The starting design was a 63-residue minibinder whose first two helices lay against a largely helical surface of a type III secretion system chaperone from Hyphomicrobiales. Nothing was measured: all structures and outcomes here were predicted by computation.

Target sequence: MTDLEFLTSLIAEVGTRDDDIAGVLRTSPNSWLVRFADVDVEIEHQASRDRLVFASVIGPTLAGNREAVLEALLCYGFLWRQTGGMRMALTEPGGDVLQLFDLEAARIDLATLTNVVVNMADNTRNWRVFLAAAADAGSIAAPAQAPAVDSMIRI

Starting binder sequence: SELEVAKRLFNIMAEFLEKYKGDKEIYTKLKELFQQILAKFINNGVKEEDVKELIEKVEKILS

Structure prediction before any mutation:
Amino acid sequence: MTDLEFLTSLIAEVGTRDDDIAGVLRTSPNSWLVRFADVDVEIEHQASRDRLVFASVIGPTLAGNREAVLEALLCYGFLWRQTGGMRMALTEPGGDVLQLFDLEAARIDLATLTNVVVNMADNTRNWRVFLAAAADAGSIAAPAQAPAVDSMIRI
Amino acid sequence: SELEVAKRLFNIMAEFLEKYKGDKEIYTKLKELFQQILAKFINNGVKEEDVKELIEKVEKILS
């Protein structure tokens, strides 16, 4: 079982590896938040399989073109081998789209952790553009509530 | 199949690219997303010949 204090130290070090990272917070004994100016990446350690789970919020699927958006997200999820394991999910019926990734916590190193977090942030920005374009093209976008920093993974 | 699912995803994205040709900011970002996903598929062993029609469609939109 990977040590949580080791993970805390390693995740804190990620904050020094990229100028775009504004901060790193420990949000619970087994969860952390890596904060960019425009994206939060939540990390949670799941003890049952000694895995790290990463999550970021893409945004809402507004009424316009919702069927096409959901189909694209499901297609992307089926193609997980081509996406490197990145996939999308809804936080609840009618809720936000969440990007997810996970890997083994054993032998995790700084380079891997940094790459995952930075790549998730970049991918989040790109998919946010897609969701916004889809909403604008089909209907008046309903405003998404900006959530407080709540756990995205326990939903 | 993975190829059929990939074709469907790229067709959906191509429709949005076409619709937003007149909005340079949105179009540029959609194009970047499309190119990123396409590159991942080619790098992970999807043969260009299997998606040639989609590549040609994308190239027309991107030109």

On helix 1 of the binder, V5, A6, L9 and I12 covered the target's E71, A72, C75, Y76, F78 and L79. Two salt bridges flanked this mostly nonpolar strip, one from binder E2 to target R81 and one from binder R8 to target E71. Farther along, F16 rested against the target's N65, F130 and A134, and Y20 hydrogen-bonded to target D136 and the backbone of A133.

On helix 2, the binder's K29, L30 and L33 met the target stretch from N126 to A133, while I37 reached both Y76 and W127 of the target. The binder's K40, F41 and N44 completed the interface around target L79, Q82 and T83.

## Trial 1: Q36T and F41L

Predicted affinity for the target after Q36T and F41L was about unchanged. Binder position 36 only grazed target N126 with either side chain, and leucine at 41 lay against target L79 and Q82 as phenylalanine had. A smaller hydrophobic group could apparently cover that patch. The starting design was retained.

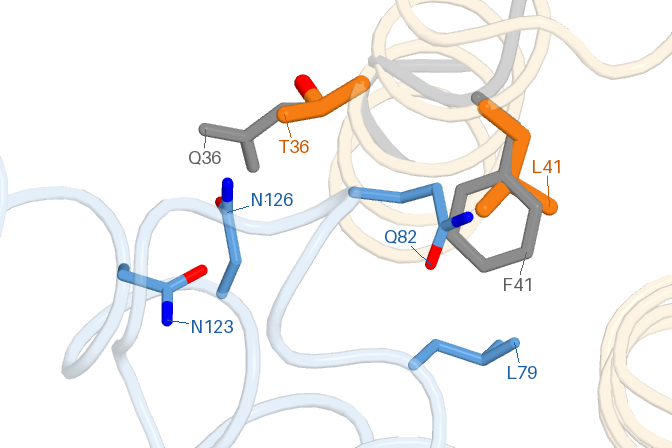
Q36T and F41L near target L79, Q82, N123 and N126, with old side chains in gray, new ones in orange and target residues in blue. Only one of the repeated predictions is pictured each time, with dashes for its possible hydrogen bonds; the text follows the consensus of the predictions, so the two can differ.

## Trial 2: E2Y and A6M

The binder was modified through E2Y and A6M, and its computed affinity fell. The variant could not be placed reliably, so only the old contacts offer clues. Tyrosine could not keep E2's salt bridge to target R81, and methionine may have been too long where A6 met target L79. Neither mutation was kept.

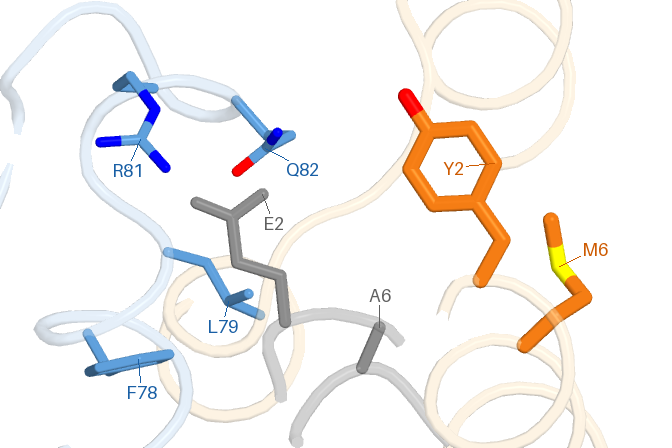
E2Y and A6M laid onto the earlier design's pose, with target F78, L79, R81 and Q82.

## Trial 3: L30V and N44H

The variant carrying L30V and N44H was predicted to be destabilizing for binding and was dropped. Its position on the target was uncertain. Binder L30 had reached target V129, F130 and A133, perhaps too far for valine, and N44 had made a hydrogen bond to the backbone of target Q82 that histidine might not reproduce.

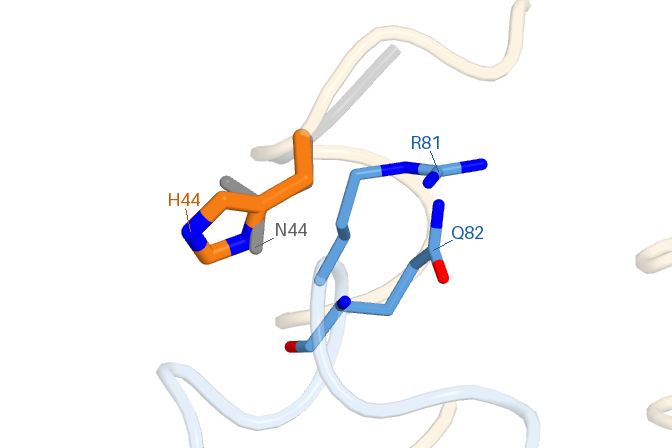
N44H laid onto the earlier design's pose, beside target R81 and Q82.

## Trial 4: F16Q and I26F

F16Q and I26F together weakened predicted binding and were not kept. No dependable bound arrangement emerged. Glutamine put a polar amide where the binder's ring had covered target F130 and A134, a plausible cost. Binder I26 had only brushed target V129 and A133, and the effect of enlarging it could not be separated out.

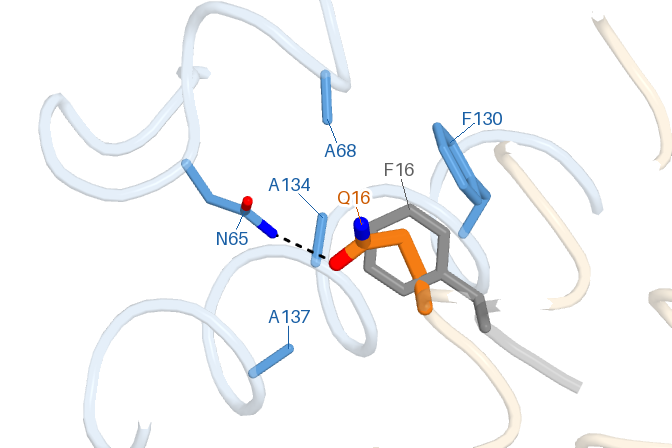
F16Q among target N65, A68, F130, A134 and A137.

## Trial 5: L33F

Relative to the starting design, L33F strengthened the predicted association with the target, giving a new best design so far. Phenylalanine met the same target residues as leucine, N126, W127 and F130, while binder I37 lost its contact with W127. The broader, flat ring probably fitted this aromatic patch more fully.

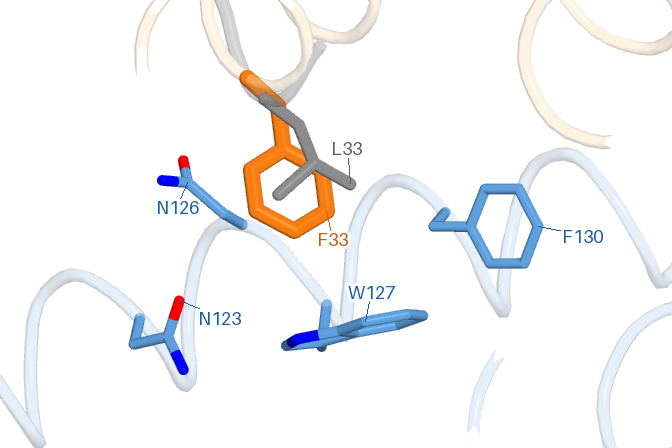
L33F beside target N123, N126, W127 and F130.

## Trial 6: I12K and K29S

Modelled affinity after I12K and K29S was greatly reduced, and both were discarded. The variant had no trustworthy placement. Binder I12 had sat against target E71 and A72, within the nonpolar strip of helix 1, where burying a lysine could be costly even with a glutamate nearby. Serine may also have given up K29's contact with target V129.

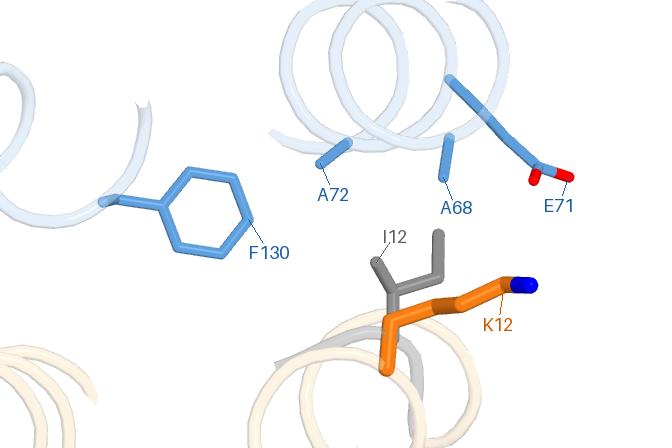
I12K with target A68, E71, A72 and F130.

## Trial 7: K19A

With K19A, the binder's predicted affinity rose, and the mutation was carried forward. Lysine had formed a salt bridge with target D136, whereas alanine only skimmed target A137. Binder Y20 also lost its hydrogen bond to D136, but it gained contact with target A137, as F16 did with A137 and I140. Closer packing seems to have been worth more than the polar bonds at this edge.

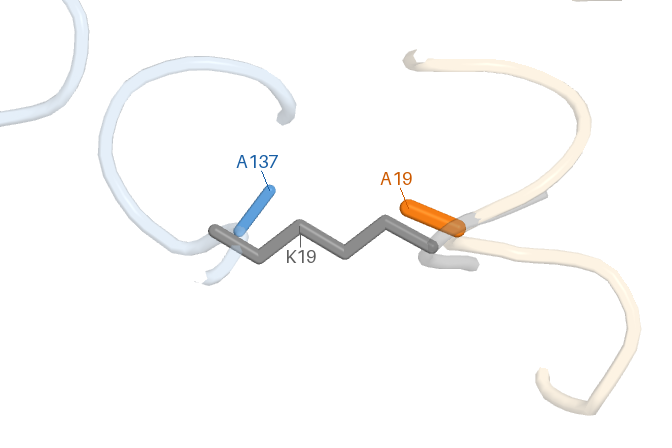
K19A near target A137, with the earlier binder laid onto the variant's pose.

## Trial 8: R8L and F33Y

For R8L with F33Y, the computed verdict was strongly destabilizing for binding, and the pair was rejected. How the variant would sit was unclear. Leucine removed the charge that had paired with target E71, and tyrosine added a hydroxyl that may have lacked room or a partner near target W127 and F130. Either could account for the loss.

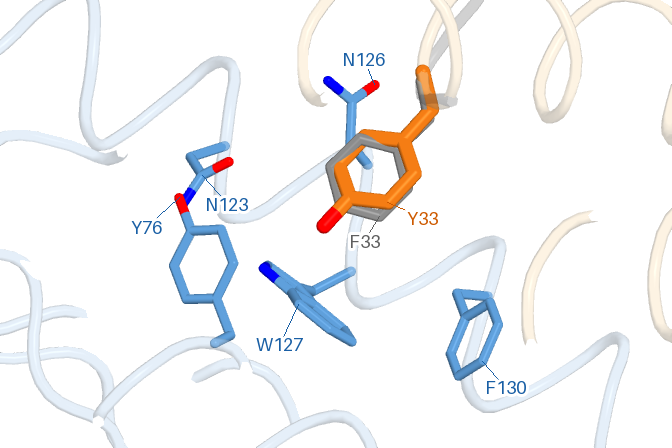
F33Y laid onto the earlier design's pose, with target Y76, N123, N126, W127 and F130.

## Trial 9: K29D and F33R

K29D and F33R weakened modelled binding and were not adopted. Arginine hydrogen-bonded to target N126 and leaned on V129, but gave up the ring's contacts with W127 and F130. Aspartate at binder position 29 made no lasting contact, and binder L30 came away from target F130. The new hydrogen bond apparently did not repay the lost nonpolar packing.

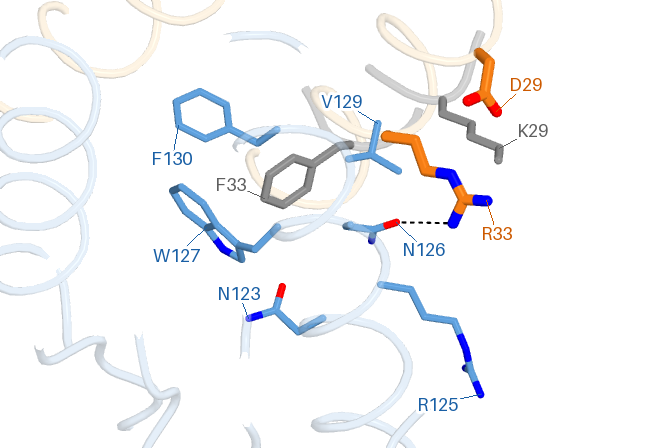
K29D and F33R with target N126, W127, V129 and F130.

## Trial 10: M13F and I37L

Relative to the best design so far, M13F and I37L strengthened the computed association, and both were kept. Binder M13 had touched target F130, while phenylalanine reached W127 too, joining F33 on that patch. Leucine at 37 had less contact with target Y76 than isoleucine. The added ring is the likelier cause, although the mutations were not tried separately and contacts also shifted around binder F16, Y20 and I26.

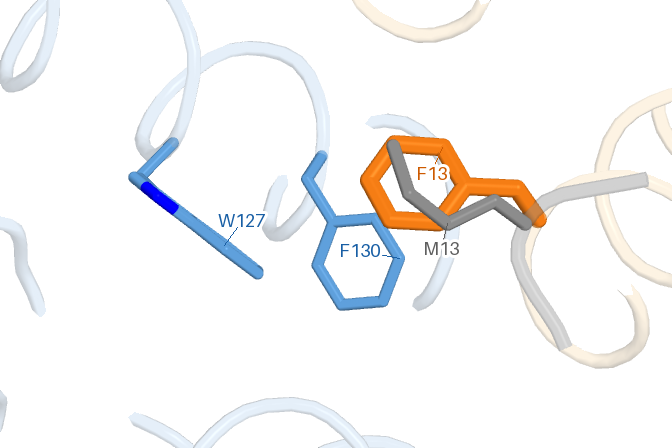
M13F beside target W127 and F130.

## Trial 11: F33L and K40S

Expected affinity after F33L and K40S was sharply reduced, so neither was retained. Leucine at binder position 33 still met target N126 and W127 but no longer F130. Serine at 40 traded lysine's packing against target Q82 for a hydrogen bond to its backbone. The loss agrees with trial 5 on the value of F33, though K40S may have contributed.

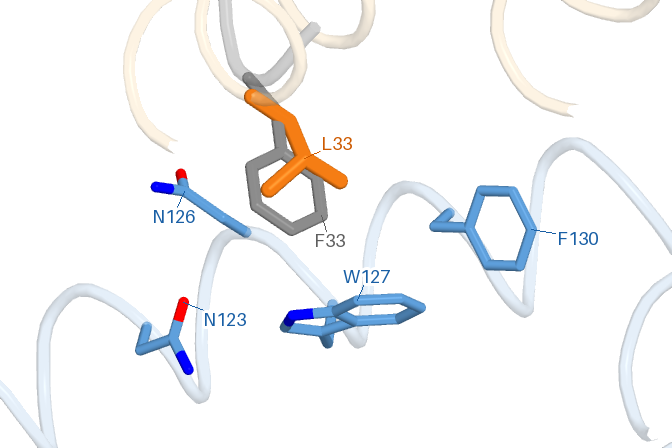
F33L with target N123, N126, W127 and F130.

## Trial 12: K40E and V46I

The binder was altered through K40E and V46I, and its predicted affinity rose. Both entered the best design so far. In the loop after helix 2, isoleucine reached target Q82 where valine had made no consistent contact. Glutamate at 40 only brushed target Q82 and T83, and binder F41 gained target Y76. Either the added packing or the changed charge could have helped.

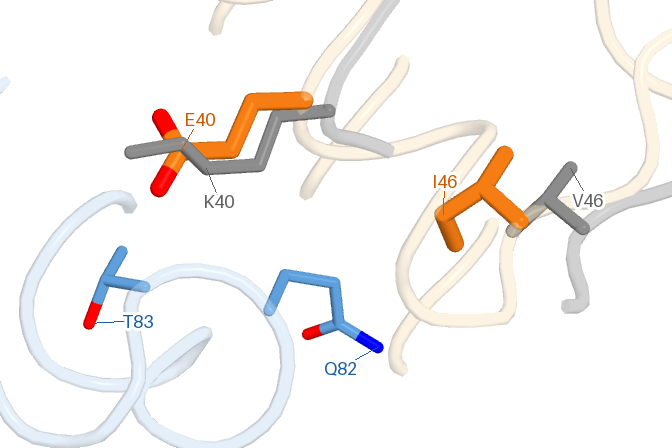
K40E and V46I near target Q82 and T83.

## Trial 13: E40F and N44P

The variant with E40F and N44P was modelled as strongly destabilizing for binding and was set aside. Phenylalanine lay against target Q82 and T83, but proline lost N44's hydrogen bond to the Q82 backbone and may have distorted the end of helix 2. On helix 1, binder A6 and L9 also parted from target L79 and Y76, suggesting a wider shift.

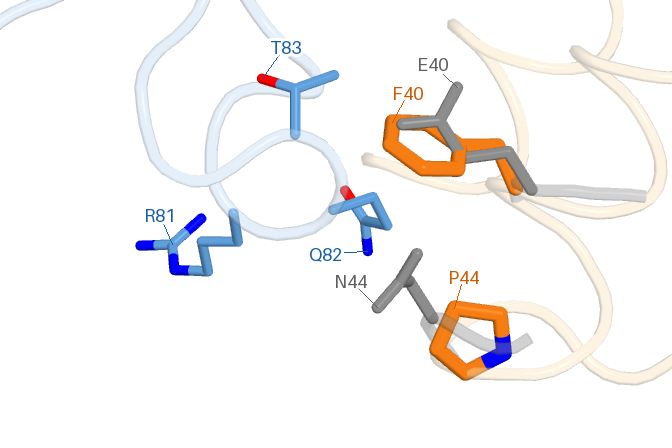
E40F and N44P with target R81, Q82 and T83.

## Trial 14: Y20N

Y20N had essentially no effect on predicted binding, and the best design so far stayed as it was. Tyrosine had spread over target A133, D136 and A137, whereas asparagine touched only A133 and hydrogen-bonded to its backbone. Binder I12 gained target F130, but binder D23 came near the similarly charged target D136. Gains and losses appear to have balanced.

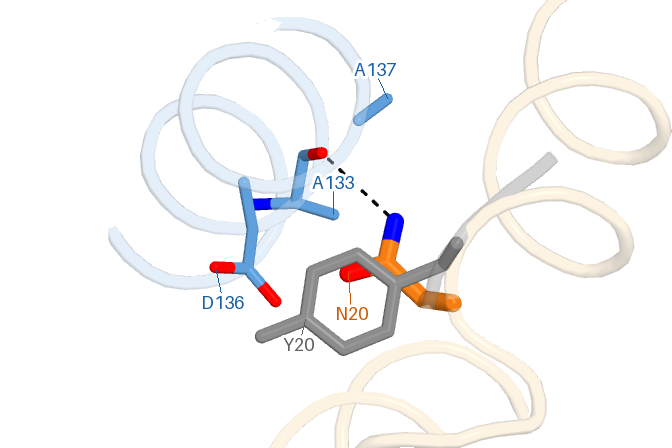
Y20N beside target A133, D136 and A137.

## Trial 15: E15R

Compared with the best design so far, E15R weakened the predicted association and was dropped. Arginine kept glutamate's contact with target I140 and added hydrogen bonds to the backbone of I140 and A141. Elsewhere, binder F16 exchanged target V69 for A137, and binder A19 lost its contacts with target G138. These mixed changes do not clearly explain the decline.

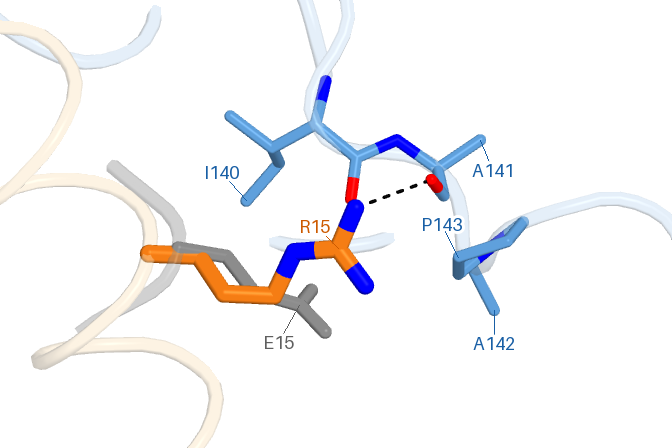
E15R along target I140, A141, A142 and P143.

## Trial 16: R8K

Computed affinity after R8K was about the same, and arginine was retained. Lysine preserved both the salt bridge to target E71 and the packing against E71 and C75. A positive charge on a long side chain seems to have been sufficient here.

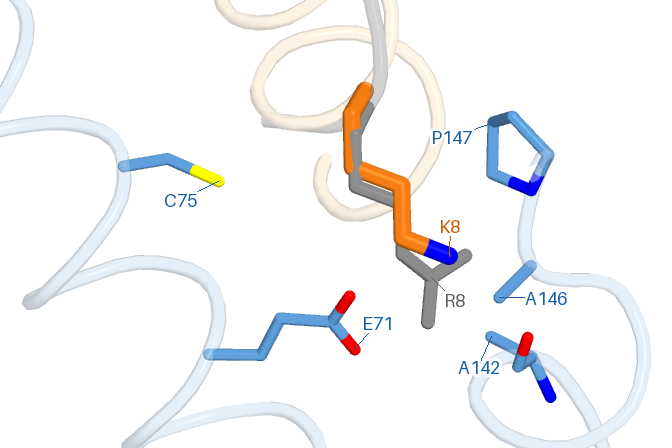
R8K with target E71, C75, A142, A146 and P147.

## Trial 17: Q36E

With Q36E, the binder's predicted affinity held roughly steady, and the mutation was not taken up. Glutamate hydrogen-bonded to target N126, as glutamine did by this stage. Together with the threonine in trial 1, this suggests a tolerant position at the margin of the interface.

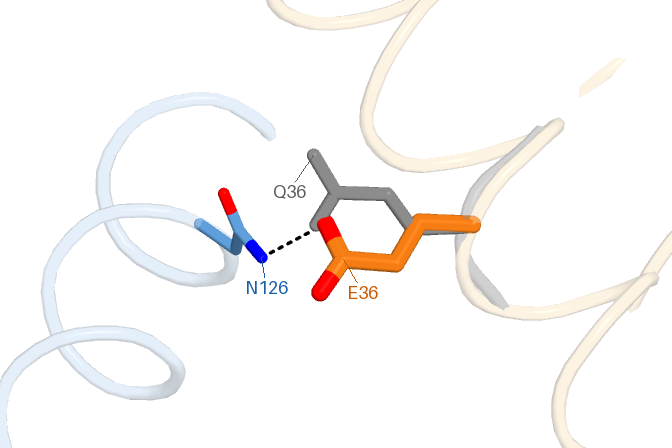
Q36E beside target N126.

## Trial 18: A14V and Y20N

The variant combining A14V and Y20N was predicted to be stabilizing for binding, and both were kept. Binder N20 again hydrogen-bonded to the backbone of target A133, with much the same surrounding changes as in trial 14. Since Y20N alone had been neutral in the same design, the gain points to A14V, by itself or together with N20. Neither alanine nor valine at 14 held a contact with the target, so the contacts leave the reason unexplained.

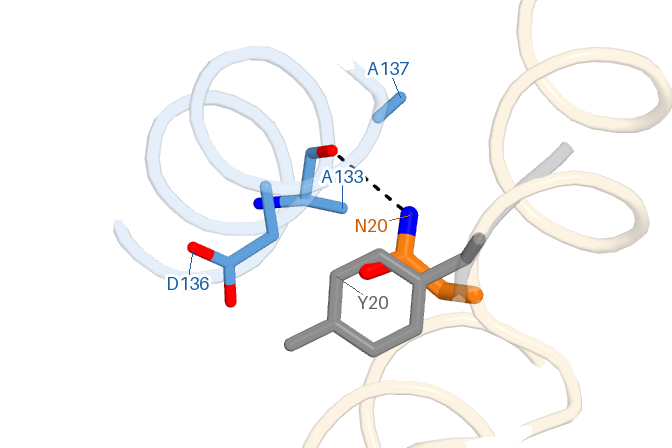
Y20N with target A133, D136 and A137.

## The final design

The overall best design came from trial 18 and carried M13F, A14V, K19A, Y20N, L33F, I37L, K40E and V46I. It was predicted to bind far better than the starting design, with a confidently modelled interface.

Final binder sequence: SELEVAKRLFNIFVEFLEANKGDKEIYTKLKEFFQQLLAEFINNGIKEEDVKELIEKVEKILS

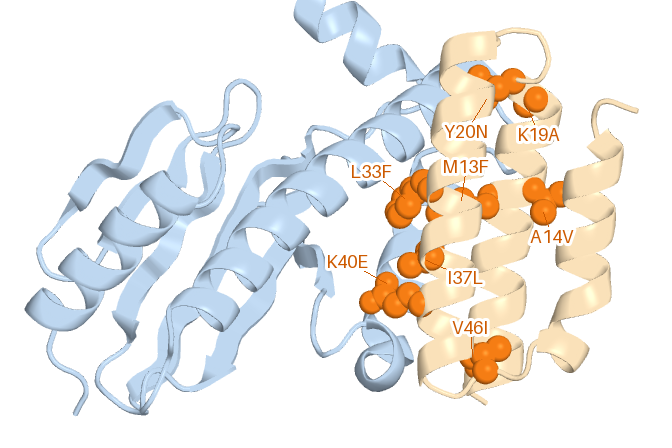
The whole final complex, with the target in pale blue, the binder in pale orange and side chains that differ from the start as orange spheres.

## What this target wants from a binder

The predictions favor nonpolar aromatic rings around the target's W127 and F130. The clearest case is phenylalanine at binder position 33, which outperformed leucine on its own; variants with tyrosine or arginine there, each with a second mutation, fared worse than their parent. Binder F13 shares that patch, and I12, F16 and L30 also gather around target F130.

Along the target's E71 to T83, the favored design keeps hydrophobic side chains at binder positions 5, 9, 12 and 41 and a small one at 6. Polar partners border them: glutamate at 2 for target R81, arginine or lysine at 8 for target E71, and asparagine at 44 for the backbone of target Q82. At the opposite edge, alanine is favored over lysine at binder position 19, while positions 20 and 36 tolerate some variety.

The predictions argue against arginine at binder position 15. Less directly, since the mutations came in pairs, they also argue against charged or polar residues at 12, 16 and 33, losing the salt bridges at 2 and 8, and histidine or proline at 44. Added hydrogen bonds were a poor guide to predicted affinity, and keeping the central nonpolar packing intact was a more dependable one.